Mutating a minibinder against a Burkholderiaceae antitoxin protein

The target is an antitoxin Xre/MbcA/ParS-like toxin-binding domain-containing protein from Burkholderiaceae.

Target sequence: MNSADKSSAQSNGASAFDAALDFRERLLANSWPDESELLELLKRSDGADAQFDLALMRSNRVLLGVWSATRGRFLYPDFQLNDDGQFVPEVTVLLRILSADADDAGWRRAFWLYSPHALLDGRAPSSIFALDPMKVLEVATAEFNVSSDEGW

Starting binder sequence: SKKEFFKEFEKIESKFLYKLFGAGDLTEEDMKNWVKELKDLYLKYSKLSPKVPEEFKNLLLNRSELMKVIYKEVQK

This is the structural model for those sequences.
Amino acid sequence: MNSADKSSAQSNGASAFDAALDFRERLLANSWPDESELLELLKRSDGADAQFDLALMRSNRVLLGVWSATRGRFLYPDFQLNDDGQFVPEVTVLLRILSADADDAGWRRAFWLYSPHALLDGRAPSSIFALDPMKVLEVATAEFNVSSDEGW
Amino acid sequence: SKKEFFKEFEKIESKFLYKLFGAGDLTEEDMKNWVKELKDLYLKYSKLSPKVPEEFKNLLLNRSELMKVIYKEVQK
């Protein structure tokens, strides 16, 4: 049997393109809030007097937003909120560890957060962050610490 | 350097992921170009350090099924 390109019989199954589109479908199914939706959630949990400048928070790396060109707005991945609708305190620490370089639209960081991870037993960092933020911080630190050039 | 390798990888990855998730207009040709960029990066830095095969493997295989498929394509 020719191993190159026999997708319908018993070779691989999904092409890289198909795998990318499948992941997109799963990721976008999360239905992350836009700005008005996030502000409403925060108003319900923190009270009507709460004031949030989301653009400033993104700029200061205390909030992760992803830019959706198709919707013309930022969306806010929900890992940052606990079950009570309040910000998880460790978000700021995590966002300092995750590289923001070349990631103005935020999707590289969101992809890491919502991808199953081997060091988390196949769970995505986003799925456990509110319950075990220190474990997620450990994995992020181990993966993004590039302080040593030994052997390079 | 290792830092340069990771910065180039992050730049390539960020561009691809924006097209996939943010712009939502990824084509099969875009996918082929991205695999080529990663393969070129791998080959460039493999000439500079014997650590690159393992570091590249770690960058891709610890994560989603998408990245595992990409790793296989780059190794061809």

Every structure and binding outcome here is predicted by computation rather than measured.

1. Is predicted binding tighter or looser after the binder mutations S14->E/F21->I? Result: Much looser, so the starting design remains the current lead. In the binder's first helix, F21 nestles among target F23, R24, L27, W107 and F111, whereas isoleucine reaches only W107. Glutamate at 14 loses serine's hydrogen bonds to target R108 and the A102 backbone. Either loss could be costly, and this round cannot separate them.

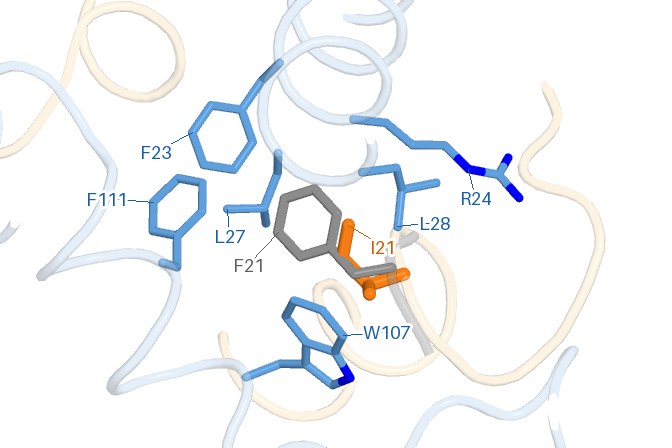
F21->I beside target F23, R24, L27, W107 and F111, with the old side chain gray, the new one orange and target residues blue. In every panel, a dashed line is a polar contact in that particular model; some don't hold up in repeat predictions, and the text doesn't count them.

2. How does P50->A compare with the current lead in predicted affinity? Result: It outperforms the lead and is carried forward. This loop proline only grazes target G151, and alanine makes no lasting contact, so the contacts do not explain the gain.

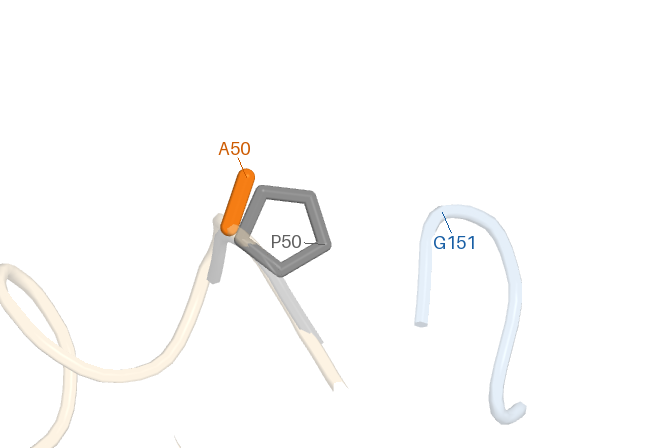
P50->A near target G151.

3. Is E28->Q/S49->L expected to make the binder stickier? Result: No, likely less sticky, and both mutations are dropped. Position 28, in the second helix, rests against target F17 either way. Leucine at loop position 49 loses serine's contact with target W152, as do binder F5 and K51. That makes the leucine the likelier cause, though it is not tested alone.

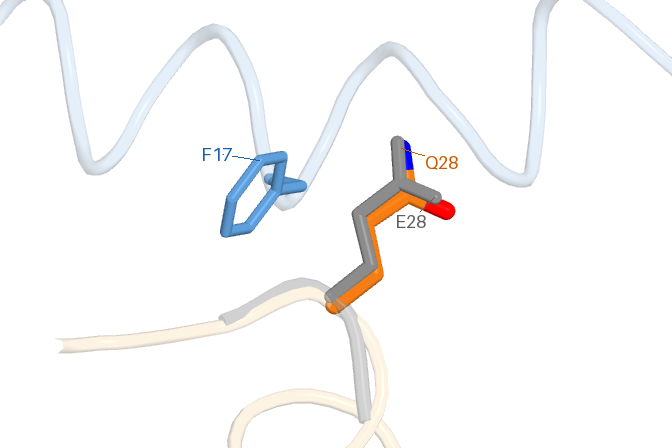
E28->Q beside target F17.

4. Does modelled binding drop with A23->G? Result: Yes, sharply, and the lead is unchanged. A23 ends the first helix and only brushes target A69 and T70, while glycine still brushes A69. With so little direct contact at stake, the cost may come from glycine loosening the end of the helix.

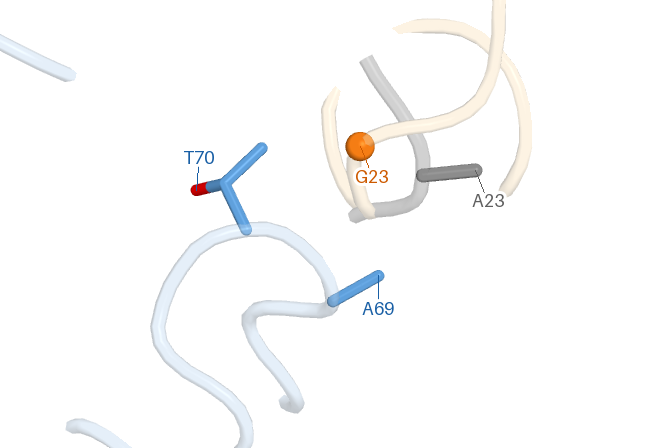
A23->G near target A69 and T70.

5. Would G24->S be expected to raise or lower binding? Result: Lower it, by a lot, so glycine stays. The backbone of this loop residue hydrogen-bonds to target R24. Serine loses that bond, and the backbone bond between binder G22 and target A69 goes too. The turn probably needs a shape that glycine adopts more easily.

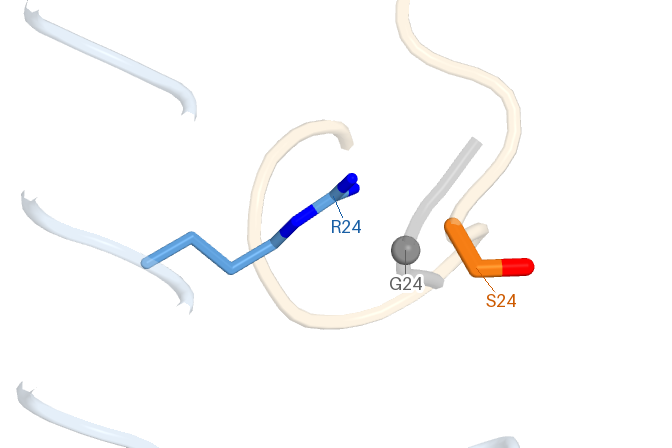
G24->S beside target R24.

6. What is the predicted binding outcome of K51->R? Result: No meaningful shift, and the lead keeps lysine. In the third helix, K51 lies against target G151 and W152. Arginine preserves the positive charge and the W152 contact, which may be why the swap matters little.

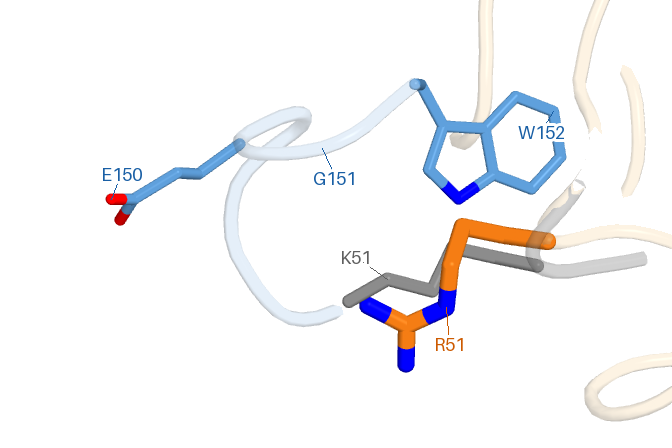
K51->R with target E150, G151 and W152.

7. Is computed binding tighter or looser after G22->V? Result: Far looser, and the mutation is discarded. G22, near the end of the first helix, forms a backbone-to-backbone hydrogen bond with target A69. Valine only skims that area, and binder Y18 loses target W67 and A105. A branched side chain probably prevents the close approach that glycine allows.

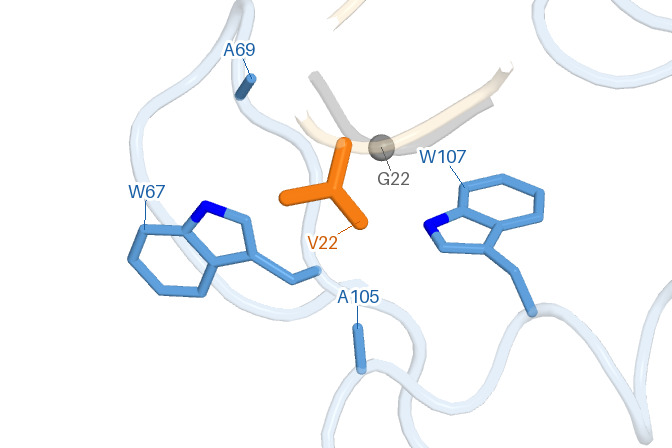
G22->V among target W67, A69, A105 and W107.

8. How does G22->H/Y45->F compare with the current lead in modelled affinity? Result: It falls far short, and neither mutation is kept. Histidine meets target W67 but gives up the A69 bond, while binder Y18 loses W67 and binder F21 loses target F111. In the second helix, position 45 loses only a faint touch on target W152. The resemblance to round 7 points toward position 22.

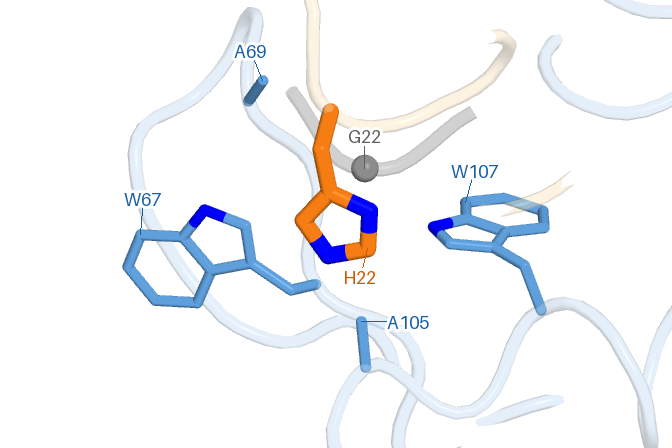
G22->H among target W67, A69, A105 and W107.

9. Is E10->L/M67->S predicted to make the binder stickier? Result: Yes, likely stickier, and both mutations enter the lead. E10, in the first helix, hydrogen-bonds to target S99 but sits near the negative charge of target D101. Leucine gives up the bond, removes that repulsion, stays against target R108 and reaches target F144. In the fourth helix, serine retains little of methionine's contact with target F111. The leucine is the more plausible source of the gain, but neither mutation is isolated.

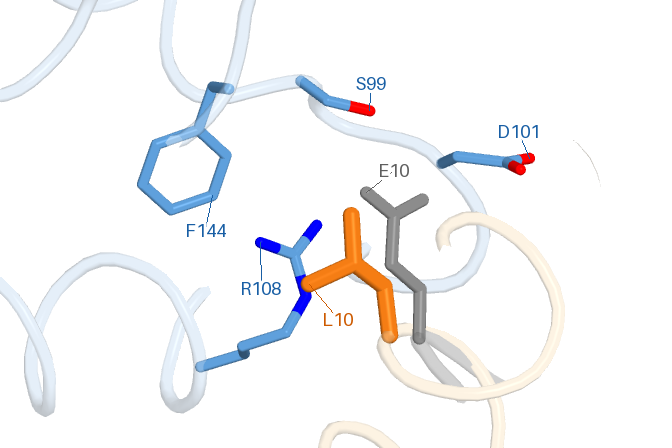
E10->L with target S99, D101, R108 and F144.

10. Does predicted binding drop with K2->L? Result: No, it holds steady, and the lead stays as it is. At the start of the first helix, lysine touches target V146 and W152, while leucine keeps only V146. Binder F5, S49 and K51 also lose W152. Since that costs little here, lost W152 contacts alone probably do not explain round 3.

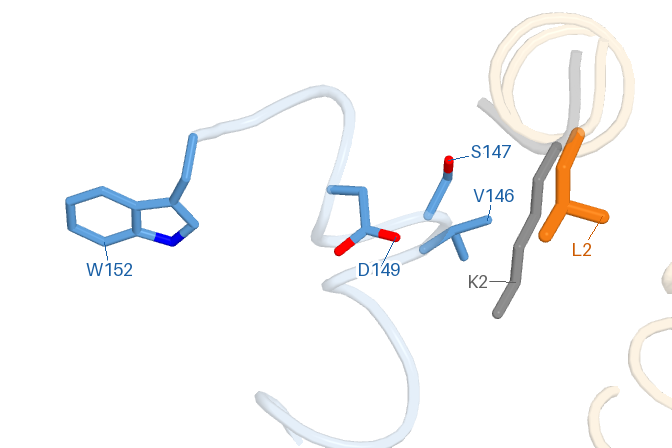
K2->L near target V146, D149 and W152.

11. Would V69->A be expected to raise or lower binding? Result: Raise it, most likely, and this variant becomes the current lead. In the fourth helix, valine sits against target A16 and A19, while alanine touches only A16. Binder R63 trades target W112 for H117. A smaller side chain may let the helix settle more comfortably, though the contacts give no clear reason.

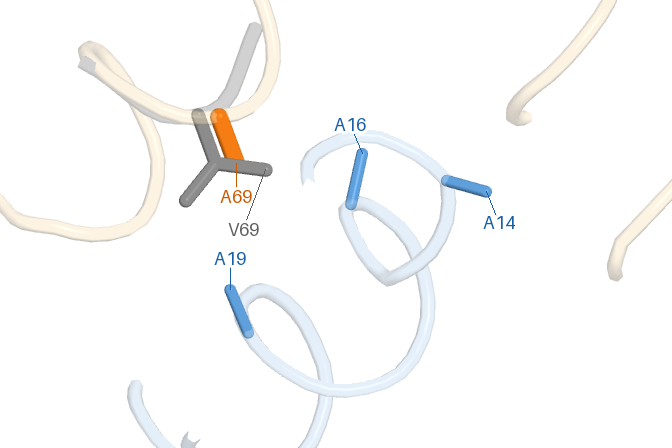
Binder V69->A beside target A14, A16 and A19.

12. What is the modelled binding outcome of Y18->L? Result: A large reduction, so tyrosine stays. From the first helix, Y18 leans on target W67 and A105, whereas leucine hardly reaches A105. The backbone bonds from binder G22 and G24 to the target also vanish, as does the contact between binder F21 and target F111. The aromatic ring seems to hold this whole stretch in position.

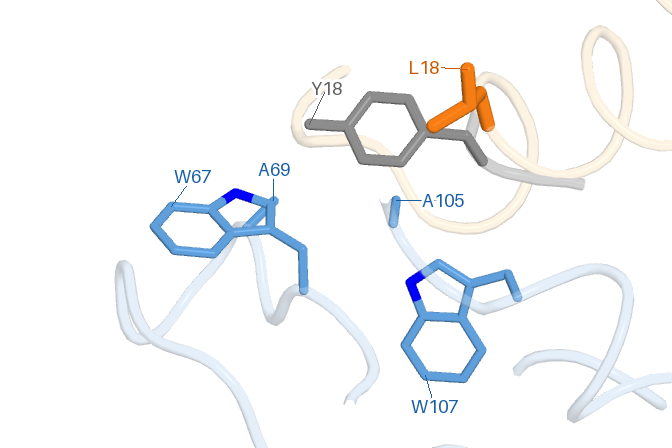
Y18->L among target W67, A69, A105 and W107.

13. Is predicted binding tighter or looser after F6->L? Result: Neither, really, and the lead keeps phenylalanine. This first-helix residue covers target F144 and V146, and leucine retains F144. A smaller hydrophobic side chain appears to be enough here.

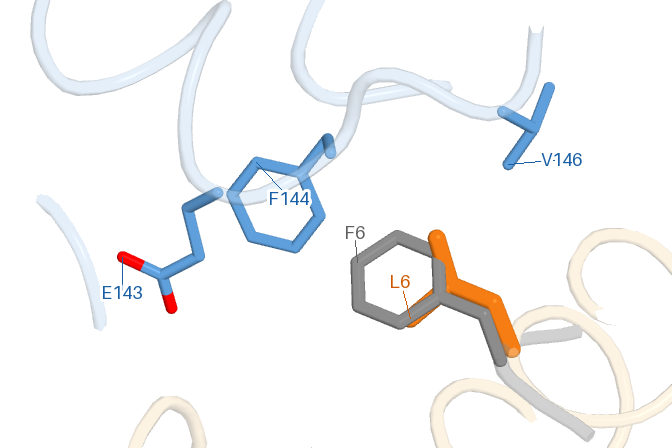
F6->L near target E143, F144 and V146.

14. How does K11->F/G22->Q compare with the current lead in computed affinity? Result: It falls far short, and both mutations are set aside. Position 11, in the first helix, touches target A102 with either side chain. Glutamine at 22 loses the backbone bond to target A69, and binder Y18 again parts from target W67. Valine and histidine share those losses, suggesting that the missing glycine is the main problem.

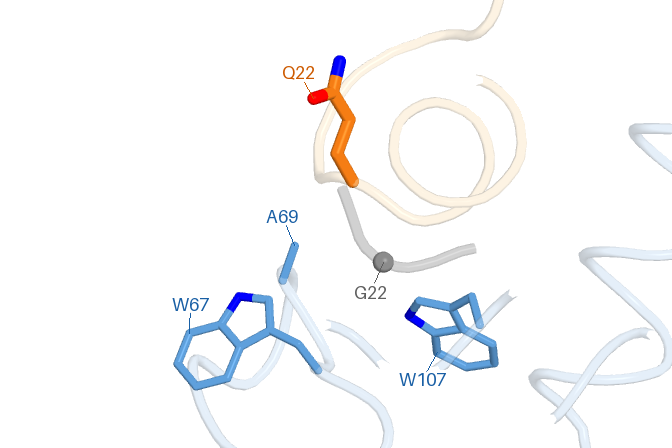
G22->Q near target W67, A69 and W107.

15. Is L20->E expected to make the binder stickier? Result: No, likely much less sticky, so leucine stays. Both side chains reach from the first helix to target A20 and R24, but glutamate forms no salt bridge with that arginine, and binder L26 loses target F17. The likely penalty is burying a charge where a hydrophobic group fits.

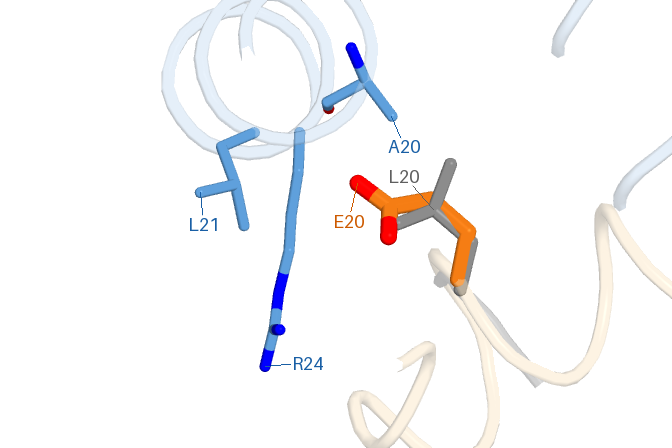
L20->E beside target A20, L21 and R24.

16. What is the predicted binding outcome of S14->N/L59->F? Result: A large reduction, and neither mutation is kept. Asparagine preserves serine's hydrogen bonds to target A102 and R108 and adds one to the target D101 backbone. Position 59, in the third helix, only grazes target E143 either way, and binder R63 loses target H117. The contacts do not explain so large a fall, though either bigger side chain might strain the fit.

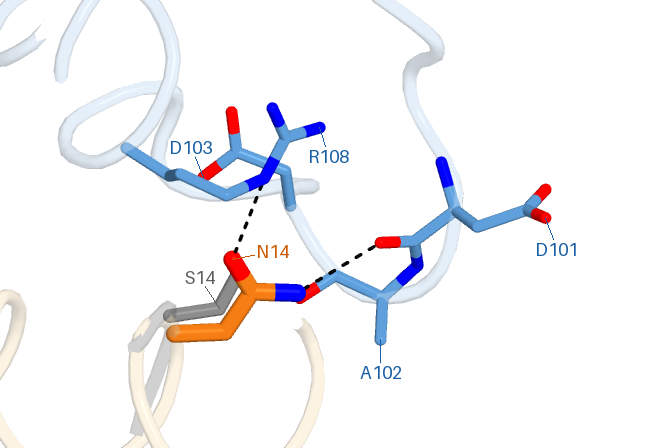
S14->N with target D101, A102, D103 and R108.

The best design overall carries E10->L/P50->A/M67->S/V69->A. It is predicted to bind far better than the start, with a confidently modelled interface.

Final binder sequence: SKKEFFKEFLKIESKFLYKLFGAGDLTEEDMKNWVKELKDLYLKYSKLSAKVPEEFKNLLLNRSELSKAIYKEVQK

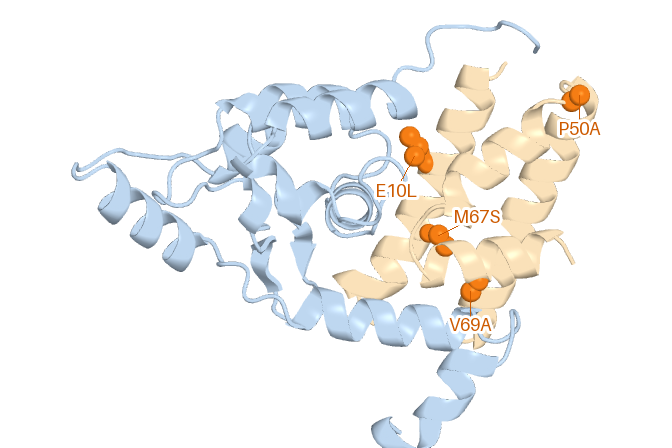
The final complex, with the target pale blue, the binder pale orange and side chains that differ from the start as orange spheres.

What does this target want from a binder? The predictions favor an interface carried by the binder's first helix and the turn after it. They favor aromatic rings at binder positions 18 and 21, with tyrosine against target W67 and A105 and phenylalanine among target F23, L27, W107 and F111, although F21 is changed only in a pair. Position 20 suits leucine rather than a negative charge. At the turn, the preferred binder sequence is G22, A23 and G24, which supports backbone hydrogen bonds to target A69 and R24. Every variant that alters this trio fares far worse.

Near target D101, R108 and F144, the predictions favor a hydrophobic residue at binder position 10 and a small hydrogen-bonding serine at 14, with the caution that the evidence for both comes from paired mutations. Alanine is favored over proline at binder position 50 and over valine at 69, while positions 2, 6 and 51 tolerate the swaps tried.

The predictions argue against adding side chains to the turn's glycines, replacing the central aromatic rings with aliphatic groups, or placing acidic residues in hydrophobic contacts or beside target D101. They also show that a variant can gain a hydrogen bond and still be expected to bind much less well.